The target was sporulation protein YqfC from Clostridium.

Target sequence: MEDKFQRGREKVLDKLEFPKDIVLDLPKIIVIGNKEITIENHKGIMAFENNMIKINSRIGAVIIKGEKFEILFIGENTITISGIFRGISYEG

Starting minibinder sequence: MSKEMKEILKEQKKVAKEKGIDEKKADEAFKEVGKQLAKLGDTNDEEVMLKVYKSLLEYAVKQLAQ

This is the structural model for those sequences.
Amino acid sequence: MEDKFQRGREKVLDKLEFPKDIVLDLPKIIVIGNKEITIENHKGIMAFENNMIKINSRIGAVIIKGEKFEILFIGENTITISGIFRGISYEG
Amino acid sequence: MSKEMKEILKEQKKVAKEKGIDEKKADEAFKEVGKQLAKLGDTNDEEVMLKVYKSLLEYAVKQLAQ
Repeated sequence: MEDKFQRGREKVLDKLEFPKDIVLDLPKIIVIGNKEITIENHKGIMAFENNMIKINSRIGAVIIKGEKFEILFIGENTITISGIFRGISYEG
Repeated sequence: MSKEMKEILKEQKKVAKEKGIDEKKADEAFKEVGKQLAKLGDTNDEEVMLKVYKSLLEYAVKQLAQ
């Protein structure tokens, strides 16, 4: 029905003008300074260590590297982490 | 709740008491941690869940102690 650039719509028209990023369901990673990381649209936590958090996502695993990681909050589709952010890599 | 999760919770309740945190406030915060943890309830394995639970509880105690 819907494709990644079109939101299902129906037929008809639109009333729906829609931001493409919402329908793509892509992981969104927000880093504030080097101390706070928020991950949105994740598909679960695959591993959690002091120096690494591995999350699942629509585009495969996302590995967040750093130090002293703590998980501070978990919301519906969000995870908030503190610690020292060092890098990010994608396994695809 | 698993035996390991109960042990982690018991330890953090002890830490909260040692820090002088009001027992009712600590219990309320720990209940909220359980609700947050439940939001991950899909494909995570048990070891990951235990680590996440411990991290959330430790942060809750840290916040109450400030």

All structures, and the effect of every sequence change, were inferred from computational predictions rather than measured.

Introduced together into the starting binder, which served as the first reference, K39D, L40V, Y59R and K62N were a predicted setback for binding. On binder helix 2, Asp39 only grazed the target's Gly75, where lysine had packed, and the shorter Val40 kept target Ile74 but exchanged Ile45 for Gly75. On helix 3, Arg59 traded tyrosine's packing on target Leu72 for a salt bridge to Glu70, while Asn62 made no lasting contact. Lost nonpolar packing may have outweighed the gains, but no single replacement could be blamed.

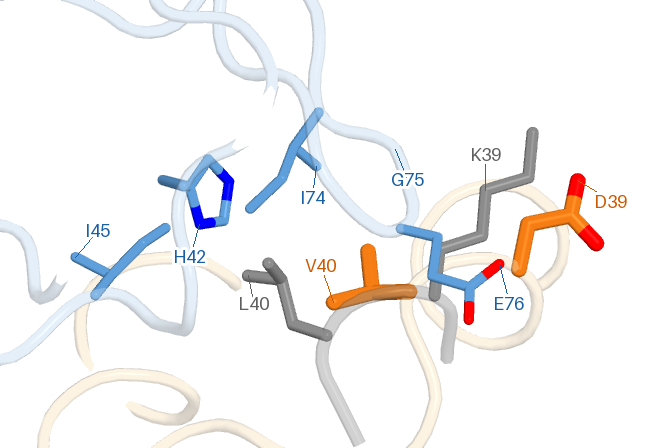
L40V and K39D near target Ile45, Ile74, Gly75 and Glu76, with old side chains in gray, new ones in orange and target residues in blue. Throughout, dashed lines are the polar contacts of just the one model drawn; some don't hold up in repeat predictions, and the text doesn't count them.

In silico, E18D did not appreciably alter affinity for the target. The replacement shortened a side chain on binder helix 1 while keeping its negative charge, and neither version engaged the target consistently. The reference kept Glu18.

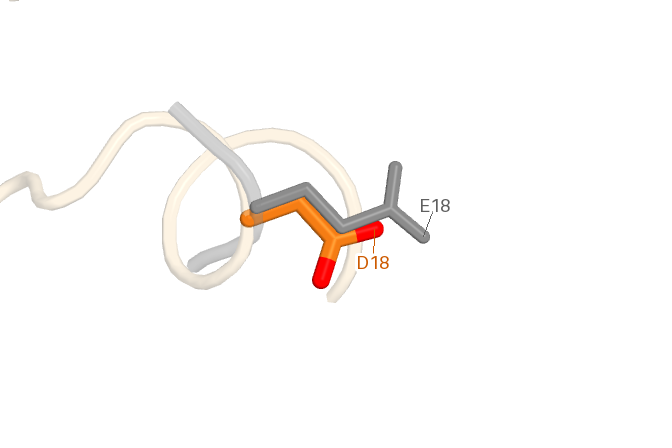
E18D on the binder, with no target residue near enough to draw.

The Q36I, L40I and N44Y replacements severely compromised predicted affinity, and the variant could not be placed reliably on the target. In the reference, Gln36 on helix 2 had packed against target Phe73 and Ile74 and hydrogen-bonded to the Ile74 backbone, a bond that an isoleucine side chain cannot make. That loss was a plausible cause, although the reshaped binder position 40 or the new tyrosine in a previously noncontacting loop position could also have contributed.

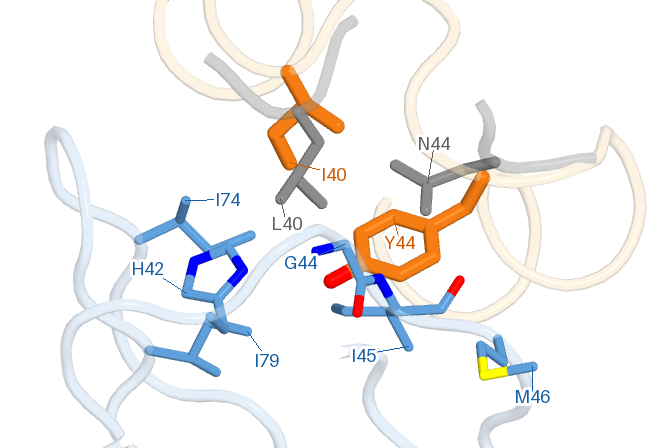
N44Y and L40I, overlaid on the reference pose near target His42, Ile45, Met46 and Ile74.

For the S55R variant, binding was expected to be far weaker than the reference's. Ser55, on binder helix 3, had sat against target Phe48 and Ile71 and formed a hydrogen bond to the Ile71 backbone. Serine can make such a bond only at close range, so the much longer arginine probably lacked room. No dependable binding arrangement emerged.

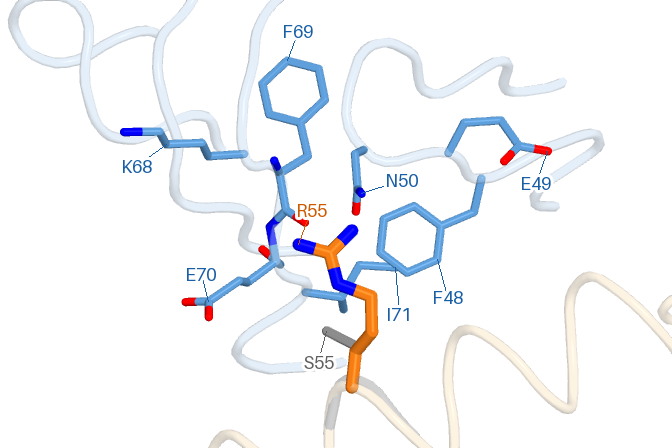
S55R, overlaid on the reference pose near target Phe48, Glu49, Glu70 and Ile71.

On this prediction, K39L, L40K and Y59Q made binding much weaker, leaving the binder's placement uncertain. Binder Leu40 had lain against target Ile45 and Ile74, and a lysine there would bring a charge to a nonpolar surface. The binder's contacts from Lys39 to target Gly75 and from Tyr59 to target Leu72 were also at stake, so the cause may have been shared.

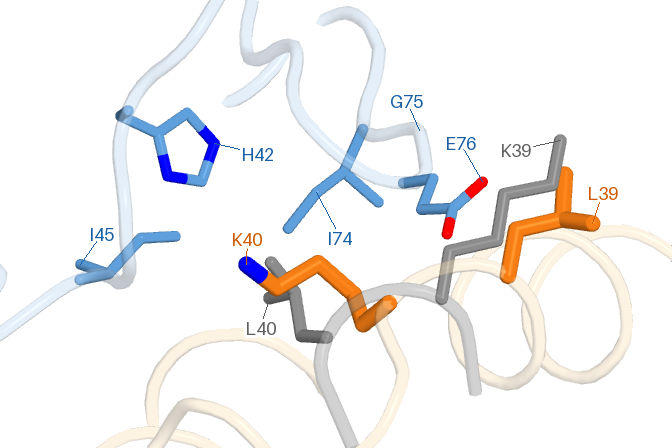
L40K and K39L beside target Ile45, Ile74 and Gly75.

Introduced as a set, V48I, V52W, S55I and K62R were a large setback for modelled binding, and gave no trustworthy complex. Along binder helix 3, Val48 had rested on target Ile45 and Val52 on target Ile71. A bulky tryptophan at 52 and a branched isoleucine at 55 may have crowded this closely fitting face, and the latter also removed serine's hydrogen-bonding hydroxyl.

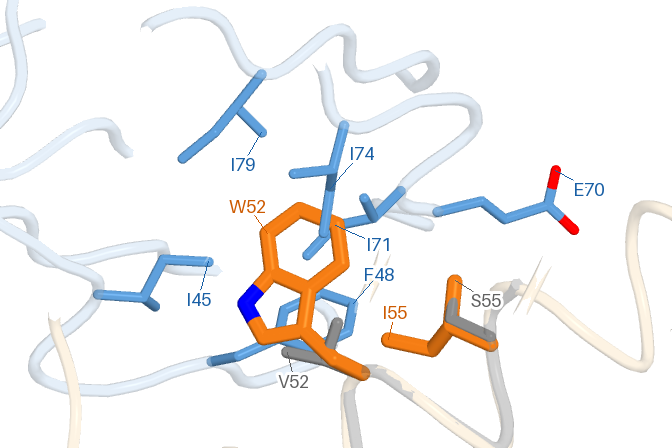
V52W and S55I, overlaid on the reference pose near target Ile45, Phe48, Ile71 and Ile74.

In silico, S55M sharply lowered affinity for the target, with no well-defined docking. Methionine is flexible and uncharged, and might have seemed a natural partner for target Phe48 and Ile71. Its failure suggested that arginine's charge had not been the whole problem, and that this binder position needed serine's small size, its bond to the target backbone, or both.

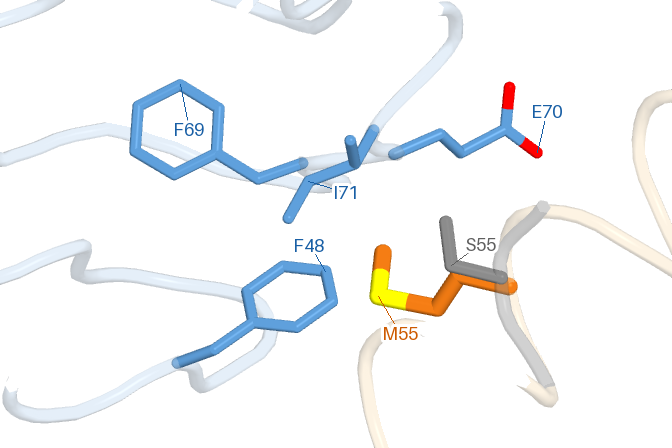
S55M, overlaid on the reference pose near target Phe48, Phe69, Glu70 and Ile71.

The L40I, T43E and N44S replacements greatly compromised computed affinity, and the binder's orientation became unclear. Of the original binder residues, only Leu40 had made steady contact. Isoleucine branches closer to the backbone than leucine and may have fitted less well against target Ile45 and Ile74. Alternatively, the changes at 43 and 44 may have disturbed the loop joining the binder's contacting helices.

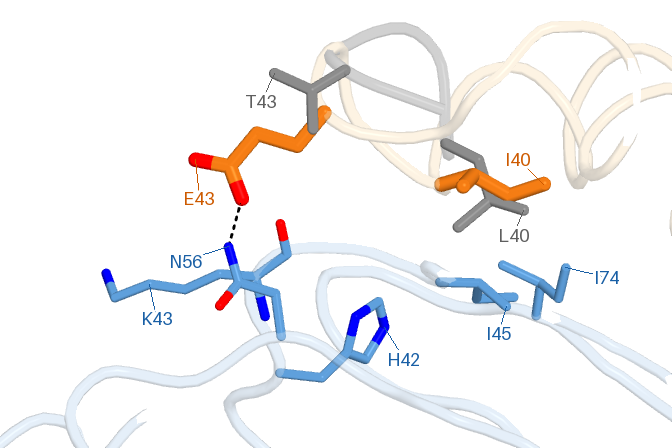
L40I and T43E near target His42, Lys43, Ile45 and Ile74.

For the S55K variant, expected binding fell far below the reference's, and no convincing complex formed in the model. Like arginine and methionine, lysine put a long chain where binder Ser55 had approached the backbone of target Ile71. The target's nearby acidic Glu70 apparently offered too little compensation.

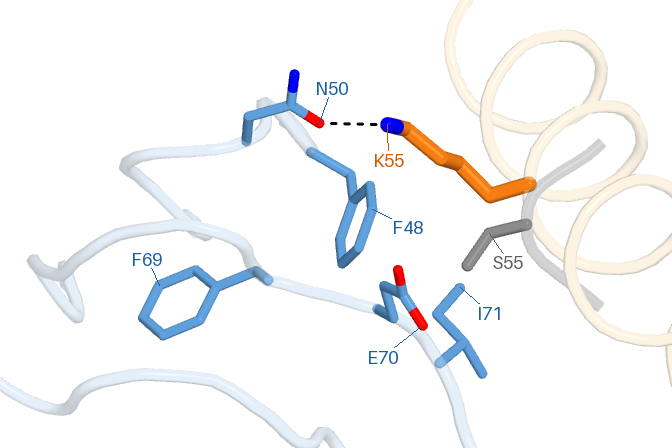
S55K beside target Phe48, Glu70 and Ile71.

On this prediction, N44T, S55Y and Y59I made binding far weaker, with the new contacts unresolved. Tyrosine retained a hydroxyl at binder position 55, but at the end of a large ring, where it was unlikely to reproduce serine's bond to target Ile71. This agreed with the single replacements at 55, although the other changes, including the loss of Tyr59 against target Leu72, could have added to the damage.

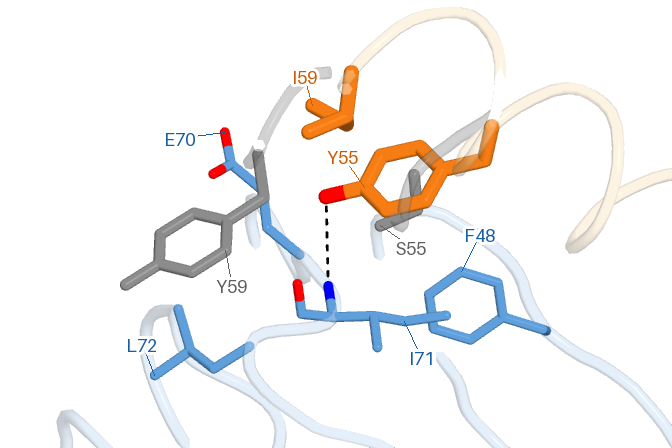
S55Y and Y59I beside target Phe48, Glu70, Ile71 and Leu72.

Introduced alone, L56Y was a setback for predicted binding. Leu56, on binder helix 3, had packed along the target strand from Ile71 to Ile74. Tyrosine kept those partners and added a hydrogen bond to the backbone of target Leu72, while binder Val48 and Lys51 gained packing on target Ala47 and Glu49, respectively. The contacts therefore did not explain the decline: an interface can look richer and still fare worse.

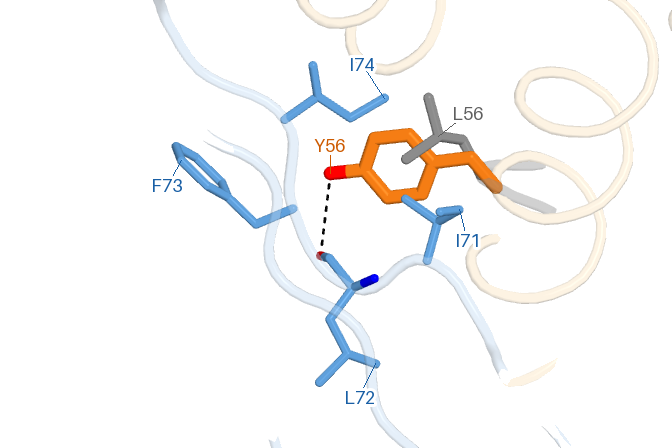
L56Y against target Ile71, Leu72, Phe73 and Ile74.

In silico, Q36L lowered affinity drastically and left the binder without a reliable position. Leucine is close to glutamine in size and could in principle cover target Phe73 and Ile74, but it has no side-chain amide. This isolated replacement pointed to the hydrogen bond between binder Gln36 and the target backbone as an important anchor.

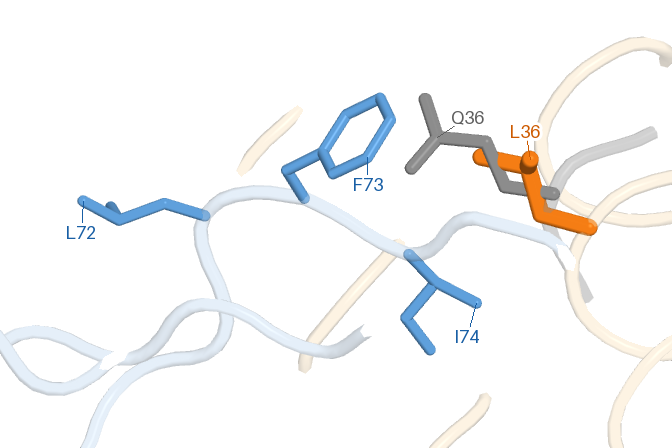
Q36L beside target Leu72, Phe73 and Ile74.

The Q36F replacement also severely compromised predicted affinity. An aromatic ring might have paired with target Phe73, yet no credible bound arrangement appeared. Like isoleucine and leucine at this binder position, phenylalanine could not bond to the backbone of target Ile74, and covering a polar backbone group without giving it a partner is generally costly.

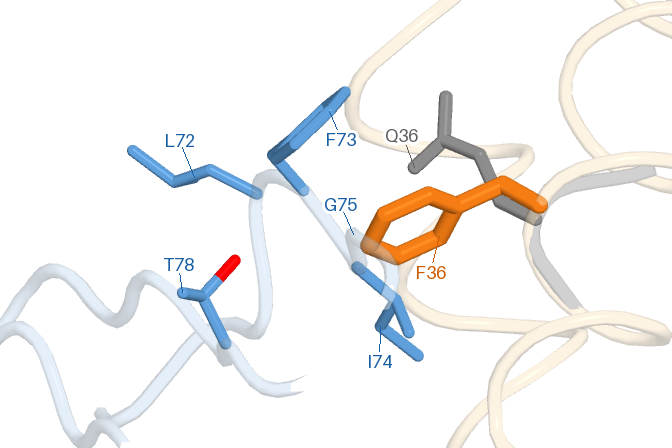
Q36F, overlaid on the reference pose near target Leu72, Phe73, Ile74 and Gly75.

For the Y59H variant, binding was expected to be stronger than the reference's. Histidine on binder helix 3 packed against target Leu72 just as tyrosine had, so the contacts offered no clear reason. A smaller ring that could still lie against leucine may simply have fitted better. This variant became the reference, and His59 was carried forward.

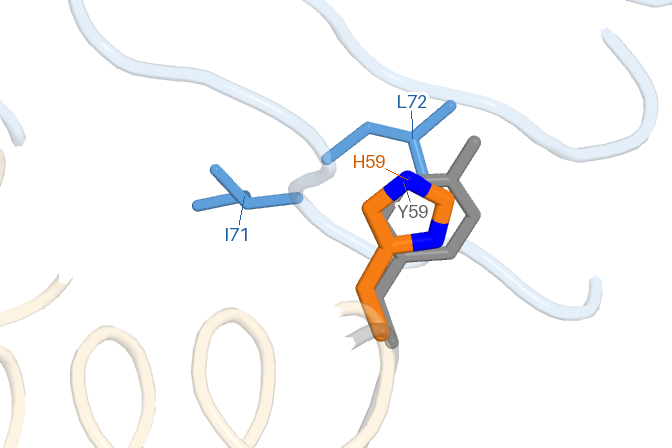
Y59H beside target Ile71 and Leu72.

On this prediction, T43N, E46Q, V48L and V52I made binding stronger. Where binder Val48 had reached only target Ile45, Leu48 also covered Met46, Ala47 and Phe48. One helical turn along, binder Ile52 kept valine's contact with target Ile71 and added Ile45 and Phe48. The binder's Asn43 merely brushed target Ile45, and its Gln46 made no steady contact. Fuller packing by slightly larger aliphatic side chains was thus a likely explanation, though no replacement was tested alone. All four passed into the new reference.

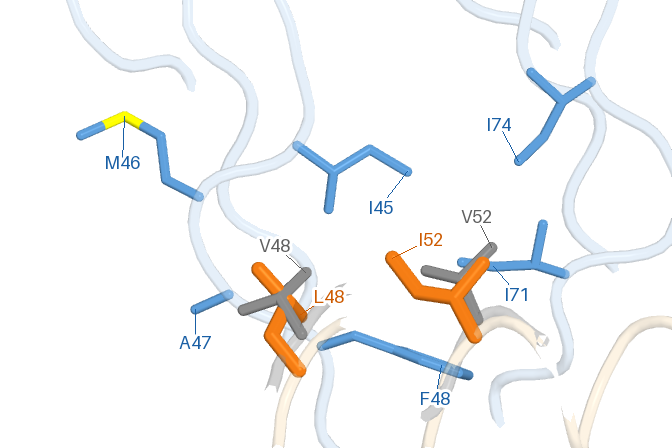
V48L and V52I against target Ile45, Met46, Ala47, Phe48 and Ile71.

Introduced into this reference, Q36L, L48F and I52L were a major setback for computed binding, and the docking became uncertain. Q36L had already been very damaging alone, probably through loss of the bond to target Ile74. The variant therefore said little about whether the patch around target Ile45 and Phe48 could accept a ring at binder position 48 or different branching at 52.

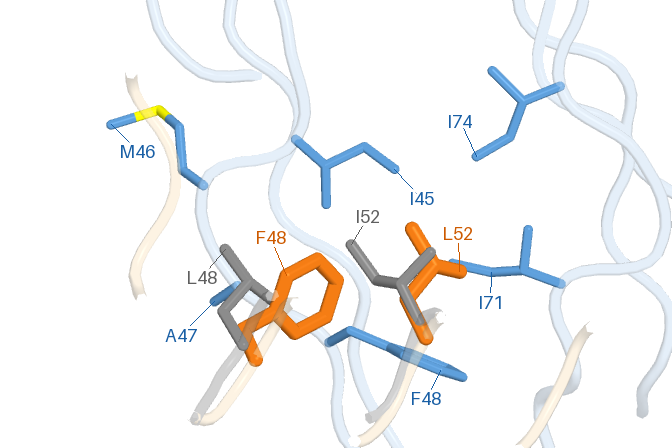
L48F and I52L, overlaid on the reference pose near target Ile45, Met46, Phe48 and Ile71.

In silico, L40I, L48V and I52S lowered affinity steeply, with no secure placement on the target. Binder Leu40, Leu48 and Ile52 had all converged on target Ile45. Reshaping the first, shortening the second and making the third small and polar probably undid that hydrophobic cluster, although their separate effects remained unknown.

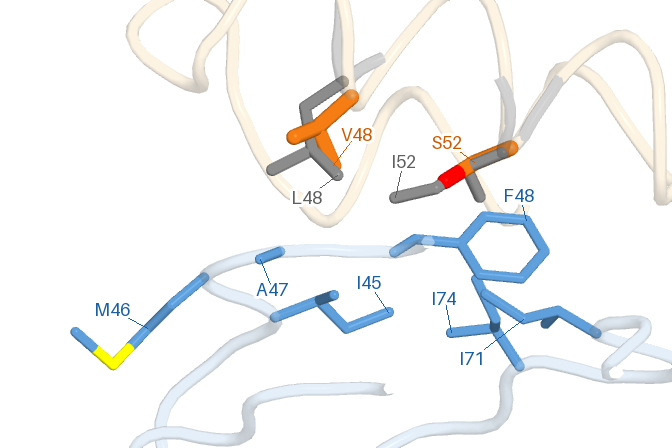
L48V and I52S, overlaid on the reference pose near target Ile45, Ala47, Phe48 and Ile71.

The E32D, L50A and Q63V replacements boosted predicted affinity for the target. Binder position 32 lay on helix 2, and positions 50 and 63 on helix 3, and none touched the target consistently before or after. Direct contacts could not account for the gain, though an indirect effect on how the helices sat was possible. All three were kept in the new reference.

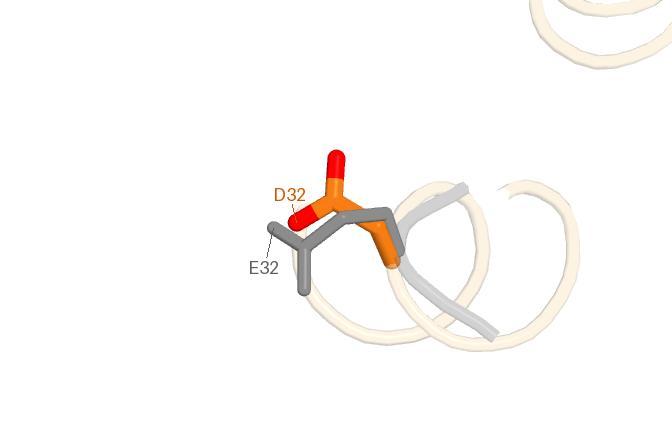
E32D on the binder, with no target residue close enough to show.

For the variant carrying Q36W, K51W and L56V, binding was expected to be far weaker than the reference's, and the complex was poorly defined. Tryptophan removed the binder's Gln36 amide, as well as its Lys51, which had formed a salt bridge to target Glu49 and both packed on Phe48 and bonded to its backbone. Valine offered less reach than binder Leu56 toward target Ile71, Phe73 and Ile74. Any of these losses could have mattered, and the reference was retained.

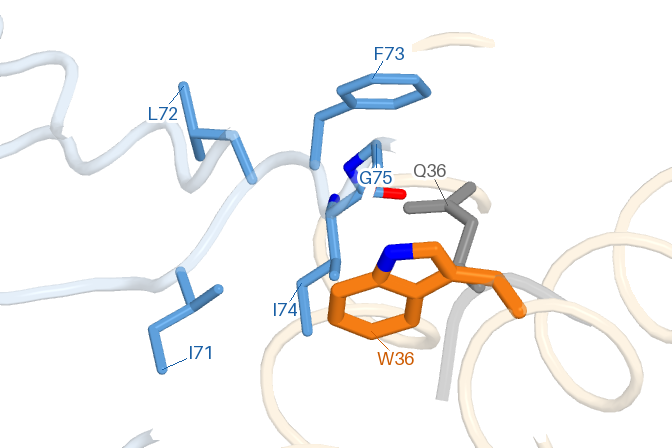
Q36W, overlaid on the reference pose near target Leu72, Phe73, Ile74 and Gly75.

The best design overall combined E32D, T43N, E46Q, V48L, L50A, V52I, Y59H and Q63V. It was predicted to bind far better than the starting design, through a confidently modelled interface.

Final sequence: MSKEMKEILKEQKKVAKEKGIDEKKADEAFKDVGKQLAKLGDNNDQELMAKIYKSLLEHAVKVLAQ

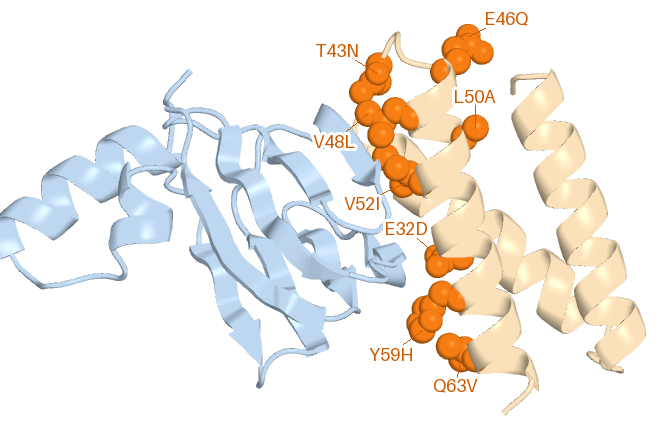
The whole final complex, with the target in pale blue, the binder in pale orange and side chains that differ from the start as orange spheres.

Against YqfC, the predictions favored a binder that combined close aliphatic packing with hydrogen bonds to the target's strand backbone. The clearest preferences were for binder Gln36, bonded to target Ile74, and the small Ser55, bonded to target Ile71. Around them, binder Leu40, Leu48, Ile52 and Leu56 covered the nonpolar surface formed by target Ile45, Phe48, Ile71, Phe73 and Ile74, although the evidence at 40, 48 and 52 came only from combined replacements. Histidine was preferred to tyrosine at binder position 59, against target Leu72. Binder Lys39 lay on target Gly75, and Lys51 and Lys62 paired with target Glu49 and Glu70, but the individual worth of these lysines was untested.

The predictions argued most strongly against hydrophobic replacements at binder position 36 and long or bulky side chains at 55, and less strongly against tyrosine at 56. More tentatively, they favored leaving Leu40 alone and keeping position 52 aliphatic and medium-sized, avoiding both a large ring and a small polar side chain.